Scientist: A phenylalanine on a helix, with tyrosines and a methionine nearby, marks this site on a SLOG family protein from Streptomyces.

The target is: MKILVTGSRDWEDAATVERAIFHALYETKTAHRESVLIHGACPTGADAQAARYATAMGMHVLAVPAQWDRWGKSAGYIRNGEMIDLDPDVCLAFIRSRSRGASMTADLAEKAGIETRRVLA

The starting minibinder, 70 residues long, is: DDEEARQFFSDKIEWLLERIKTEGLSPELEERAKEVRKRVETGDLSDADDQVFELMREYVRQVEEKEARQ

The predicted pose of the binder on its target:
């Protein structure tokens, strides 16, 4: 199972992120070791929380960093498209204070036909 | 179905018990995991998702605490 996590860099509640990932695996009865967590390589917030959880629980982790040196202002948008192109089974979005980046990724996933779940704070 | 759910929880609990042993984590976490395993083995799945999730949270906390000391 491929799980895309996106979220605000200031997301604080790690338990909510961890529970959402666990719940997605439980719904499909999929083992952690047979699953991939896809995230945008943000060093803080939901990306970091999801990556630590996934690593500790034996999931595969796929970090997709933005190439700021190469694409400048477009790097985040291009990176988000790259994550969508990996064809995740579900997108989990943790959005605080109307974060534009997390909202944009969730919108792209939804438009691509990916099941998208938004958690607002 | 109930048996598919029981197997999902059972597999995760057994994985946790093995990790607790190999990482040398607390005896209290091991005993909690054994208690939850016993309930799941008898087919009592009411709260199993919450109990297994709470085991996972404490496991992650202890692994991170151990890594921070290194």
């Amino acid at each position: 199972m491929k799980i895309l996590v996106t979220g605000s860099r200031d997301w604080e509640d790690a338990a909510t992120v961890e529970r959402a990932i666990f719940h997605a695996l439980y719904e499909t009865k999929t083992a952690h070791r047979e699953s991939v967590l896809i995230h945008g390589a943000c060093p803080t917030g939901a990306d970091a929380q999801a990556a630590r959880y996934a690593t500790a629980m034996g999931m595969h982790v796929l970090a997709v960093p933005a190439q700021w040196d190469r694409w400048g202002k477009s790097a985040g948008y291009i990176r988000n498209g790259e994550m969508i192109d990996l064809d995740p089974d579900v997108c989990l979005a943790f959005i605080r204070s109307r974060s534009r980046g997390a909202s944009m990724t969730a919108d792209l996933a939804e438009k691509a036909g990916i099941e998208t779940r938004r958690v607002l704070a | 179905d109930d048996e598919e759910a029981r197997q999902f929880f059972s597999d995760k609990i057994e994985w946790l018990l093995e990790r607790i042993k190999t990482e040398g984590l607390s005896p209290e976490l091991e005993e909690r995991a054994k208690e939850v395993r016993k309930r799941v083995e008898t087919g009592d799945l009411s709260d199993a998702d919450d109990q297994v999730f709470e085991l996972m949270r404490e496991y992650v906390r202890q692994v991170e605490e151990k890594e921070a000391r290194q």

Colleague: Every structure and outcome here is computed, so any change in binding is predicted rather than measured. The binder's first and third helices lie against that phenylalanine, F22, and the surrounding target surface.

Scientist: What does V60A do, in the binder's third helix?

Colleague: It underperforms the start in silico. Valine rests against target A56 and M57, which alanine hardly reaches, and binder K12 also loses M57. Alanine is probably too small to cover this nonpolar patch, so valine stays.

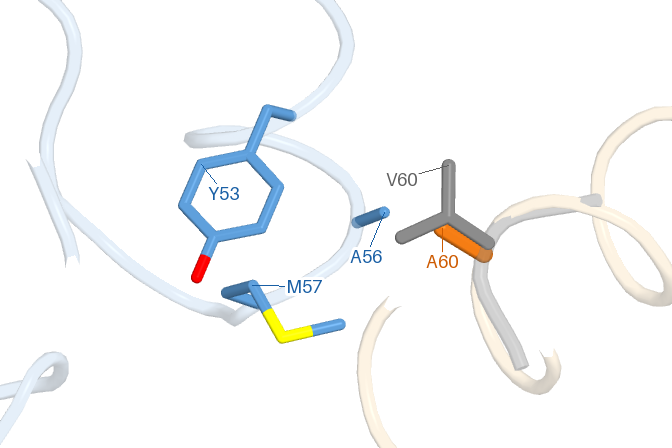
V60A beside target Y53, A56 and M57, with the old side chain gray, the new one orange and target residues blue. Here and below, any dashes link polar atoms that lie close in one sampled model; the text counts only contacts that most of the models share.

Scientist: And F53W, on the same helix?

Colleague: The predicted effect is strongly negative. Phenylalanine fits against target E18, R19 and F22, whereas the mutant cannot be placed reliably. The larger ring may not fit, and F53 stays.

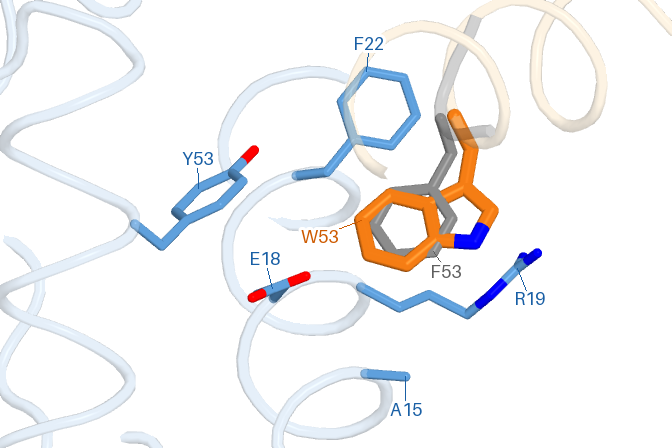
F53W with target E18, R19 and F22.

Scientist: What about M56S, a turn further along?

Colleague: It outperforms the start in silico and becomes the best design so far. Methionine touches target F22, Y53 and M57, while serine keeps only M57. Those losses don't explain the gain, though a small residue may let the helix settle better.

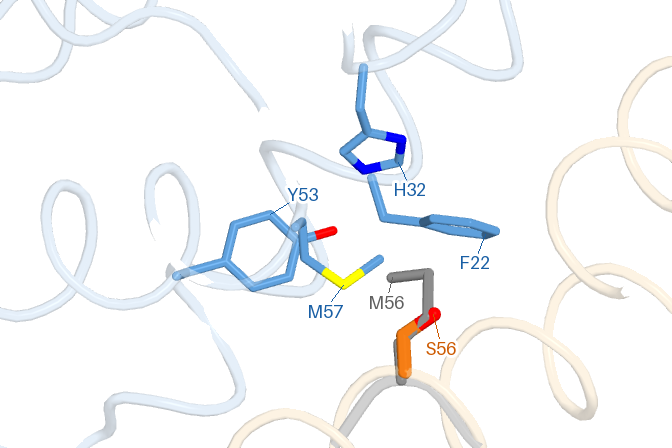
M56S with target F22, Y53 and M57.

Scientist: Suppose that serine then becomes tyrosine, S56Y?

Colleague: That mutant underperforms by a wide margin in silico, so serine remains. Tyrosine adds target Y53 and A56 to the M57 contact, but binder Y59 loses its hydrogen bond to the backbone of target A56. Bulk here seems to disturb the neighbours.

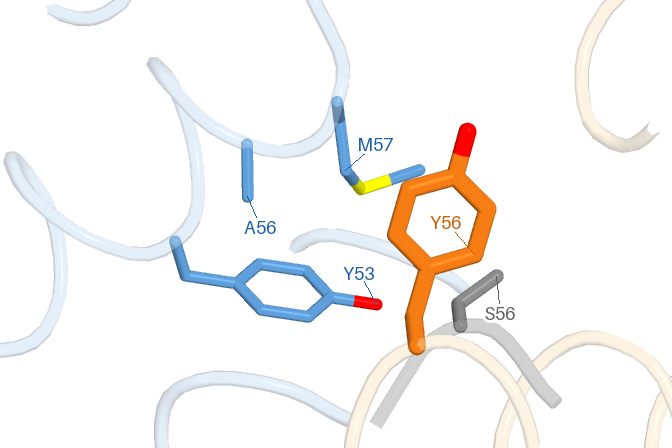
S56Y with target Y53, A56 and M57.

Scientist: How about F9Y in the first helix with E64Q in the third?

Colleague: Their predicted effect is strongly negative, and both are dropped. Either ring at position 9 meets target Y26. Glutamine still touches target R52 but lacks the charge for glutamate's salt bridge. Binder F8 also loses target F22, while binder V60 gains target Y53. Neither edit can be blamed alone.

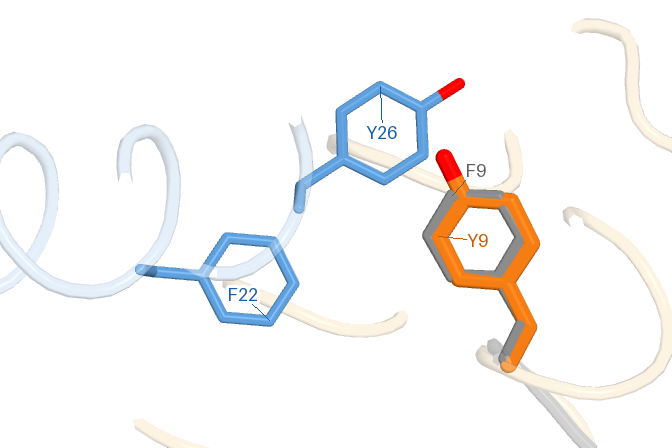
F9Y with target F22 and Y26.

Scientist: What does reversing a third-helix charge with R57E do?

Colleague: It underperforms badly in silico, so arginine stays. R57 lies against target A15 and forms a salt bridge with target E18. The mutant has no dependable placement, plausibly because the two glutamates repel.

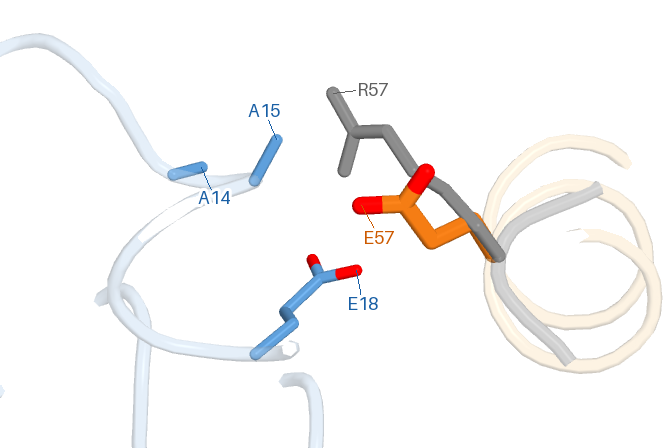
R57E laid onto the earlier design's pose, with target A14, A15 and E18.

Scientist: And F8W, in the first helix?

Colleague: The predicted effect is positive, and W8 joins S56 in the best design so far. Tryptophan keeps phenylalanine's contacts with target F22, L25, Y26 and K29, reaches H32, and hydrogen bonds to the backbone of target T30. Its broader ring and its NH donor, which phenylalanine lacks, probably both help.

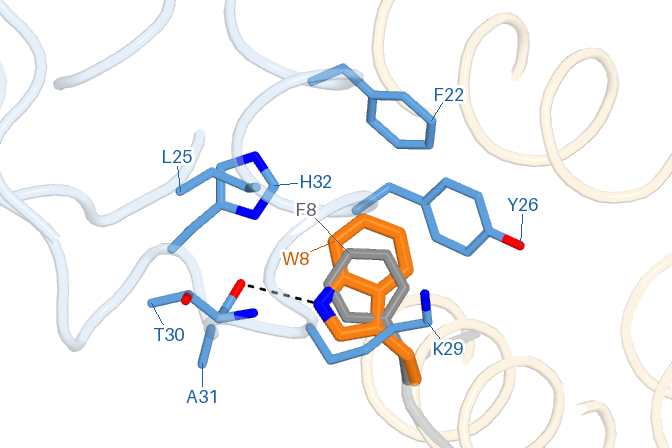
F8W with target F22, L25, Y26, K29, T30 and H32.

Scientist: Back in the third helix, what about V60Y?

Colleague: It heavily underperforms the best design so far in silico. Tyrosine keeps target A56, trades M57 for E18, R52 and Y53, and hydrogen bonds to R52. However, binder Y59 loses both its packing and its hydrogen bond with target A56. Given the alanine result, valine seems to offer coverage without crowding, and it stays.

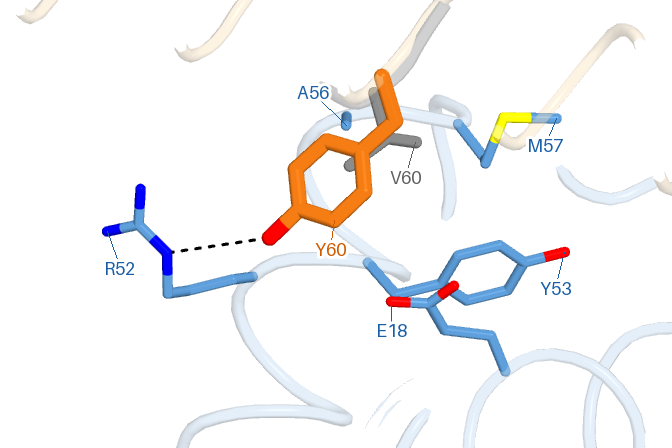
V60Y with target E18, R52, Y53, A56 and M57.

Scientist: What comes of K12L in the first helix with D49N in the third?

Colleague: This mutant outperforms in silico, and both edits enter the best design so far. Leucine gives up lysine's hydrogen bond to target H32 and its contact with target M57, but lies against H32 and F22. Residue 49 goes from grazing target F22 to grazing R19 and Y26 too. Binder W15 gains target G58, and binder L16 gains target M57. Shedding charges near an aromatic patch may help, but the credit can't be divided.

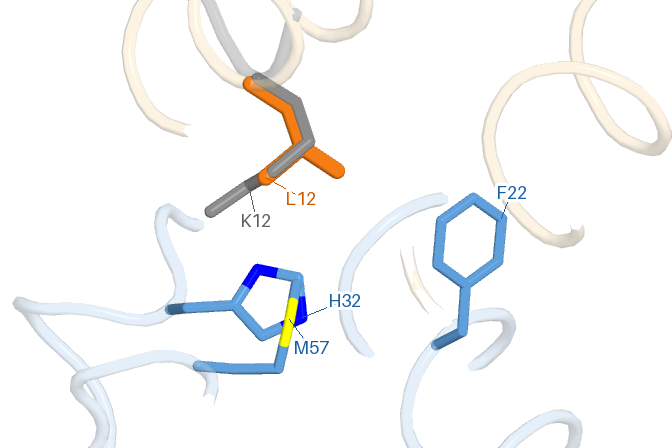
K12L with target F22, H32 and M57.

Scientist: And taking position 49 on to tyrosine, N49Y?

Colleague: The predicted effect is neutral, so asparagine stays. Where it only skims the surface, tyrosine presses against target F22, H23 and Y26 and hydrogen bonds to H23. The contacts don't explain why that brings no gain.

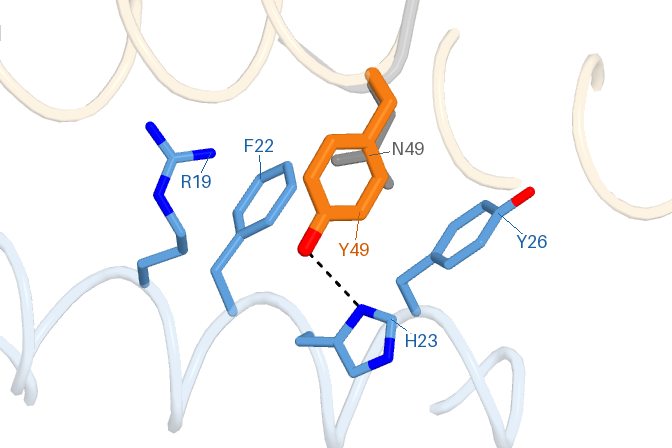
N49Y with target R19, F22, H23 and Y26.

Scientist: What about D1S at the binder's tip with A5S in the first helix?

Colleague: The pair comes out about level in silico and isn't kept. Position 1 has no lasting target contact either way. Serine 5 sits against target Y26 as alanine does, and adds a hydrogen bond to it.

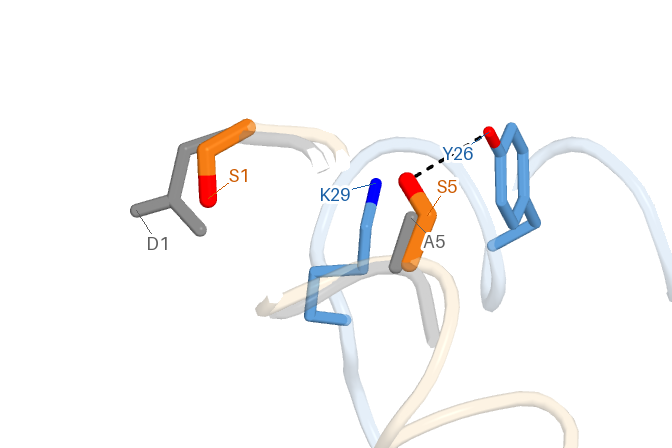
A5S and D1S, with target Y26 and K29.

Scientist: And A5S alone?

Colleague: Again the predicted effect is neutral, and alanine remains. The same bond to target Y26 forms, perhaps only repaying the cost of taking a hydroxyl out of water.

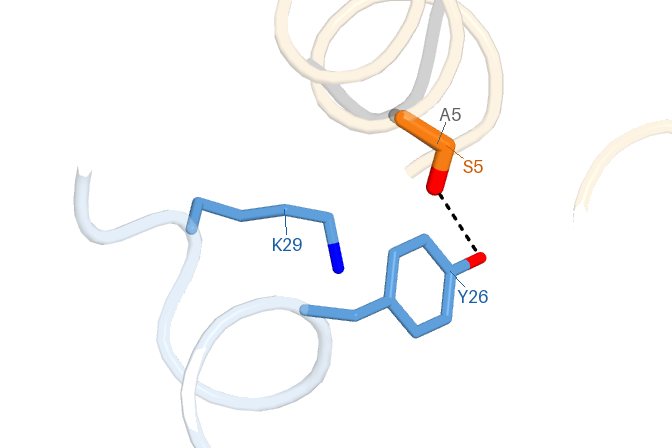
A5S with target Y26 and K29.

Scientist: What if N49Y comes with K38A, in the second helix?

Colleague: That roughly matches the best design so far in silico, so neither is adopted. Neither residue at 38 engages the target steadily, and tyrosine repeats its contacts with target F22, H23 and Y26, hydrogen bond included.

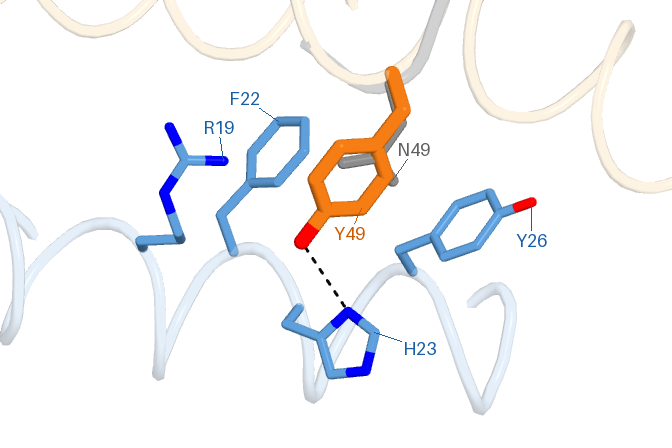
N49Y beside target R19, F22, H23 and Y26.

Scientist: How does F9L fare in the first helix?

Colleague: Predicted binding is about unchanged, and F9 stays. Leucine still meets target Y26, while binder L12 gains target M57 and binder N49 settles against Y26. A ring seems dispensable here.

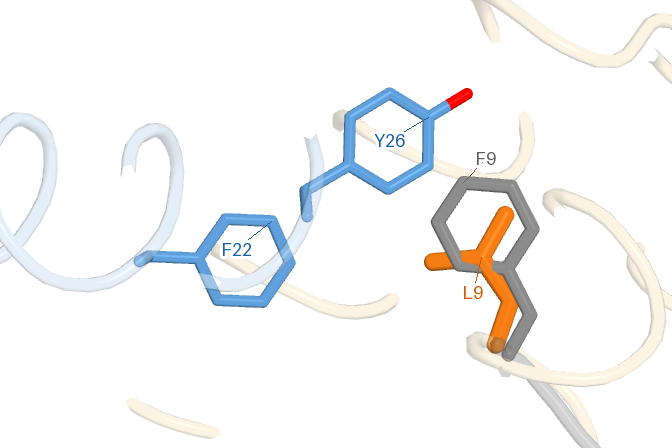
F9L with target F22 and Y26.

Scientist: And W8L with F53D, in the first and third helices?

Colleague: The predicted effect is large and negative, so both are discarded. W8 and F53 both contact target F22, among other residues, and without them no reliable arrangement emerges. Shrinking one and putting an acid near target E18 could each hurt, but this mutant can't separate them.

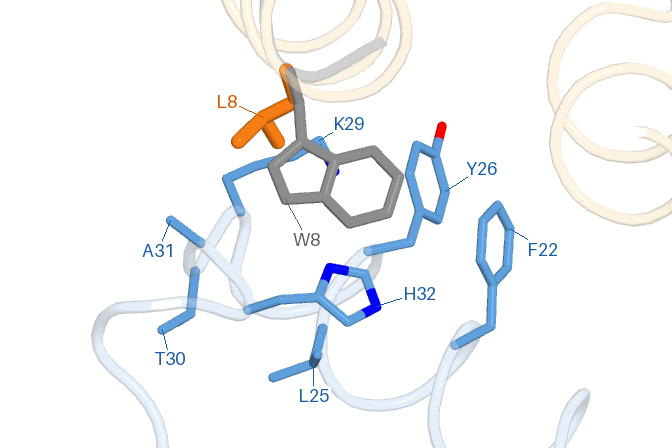
W8L laid onto the earlier design's pose, with target F22, L25, Y26, K29, T30 and H32.

Scientist: What does E4R do, early in the first helix?

Colleague: It performs about the same in silico and isn't kept. Both side chains lean on target K29, which suggests that charge matters little there.

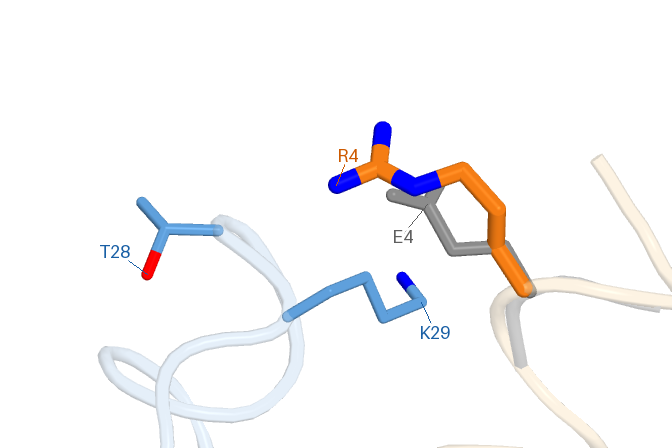
E4R with target T28 and K29.

Scientist: And E54Q, in the third helix?

Colleague: Its predicted effect is neutral, so glutamate stays. E54 forms a salt bridge with target R19 in the starting design, but by now it only brushes R19, as does glutamine. There is probably little to lose.

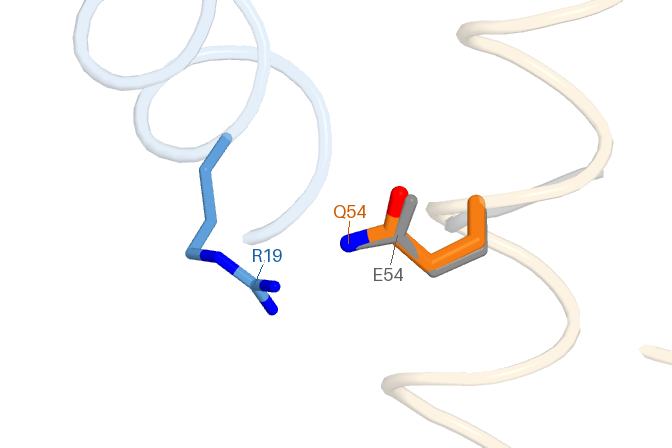
E54Q with target R19.

Scientist: Which design is best overall?

Colleague: The one carrying F8W, K12L, D49N and M56S. It far outperforms the start in silico, and its interface is predicted with confidence.

Its sequence is: DDEEARQWFSDLIEWLLERIKTEGLSPELEERAKEVRKRVETGDLSDANDQVFELSREYVRQVEEKEARQ

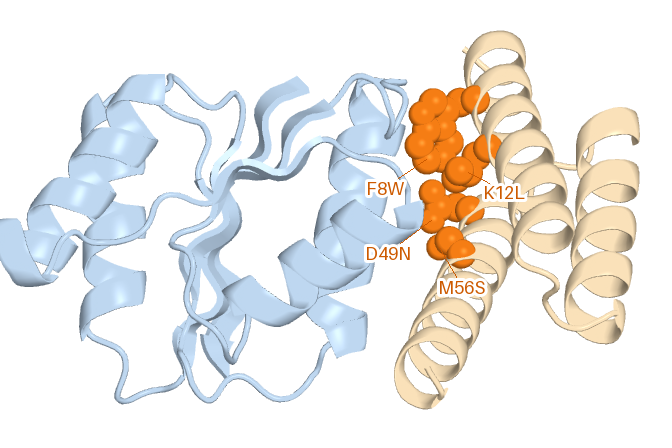
The whole final complex, with the target pale blue, the binder pale orange and side chains that differ from the start as orange spheres.

Scientist: So what does this target want from a binder?

Colleague: The predictions favor nonpolar cover around target F22, supplied by binder W8, L12, V52 and F53. Position 8 suits tryptophan, which also hydrogen bonds to the target backbone, while 53 prefers phenylalanine to tryptophan. Leucine at 12 is supported only together with asparagine at 49.

Around target A56 and M57, they favor a small serine at 56 and a medium-sized valine at 60, apparently leaving binder Y59 room for its hydrogen bond, while binder W15 and L16 help cover M57. Among charged residues, binder R57 pairs with target E18, and binder D50 with target R19, though D50 is untested.

The predictions argue against an acid at 57, tyrosine at 56 or 60, alanine at 60, and the pairings of F9Y with E64Q and W8L with F53D. Extra hydrogen bonds from positions 5 and 49 bring no computed gain, so fitting each side chain to its space appears to matter more than adding contacts.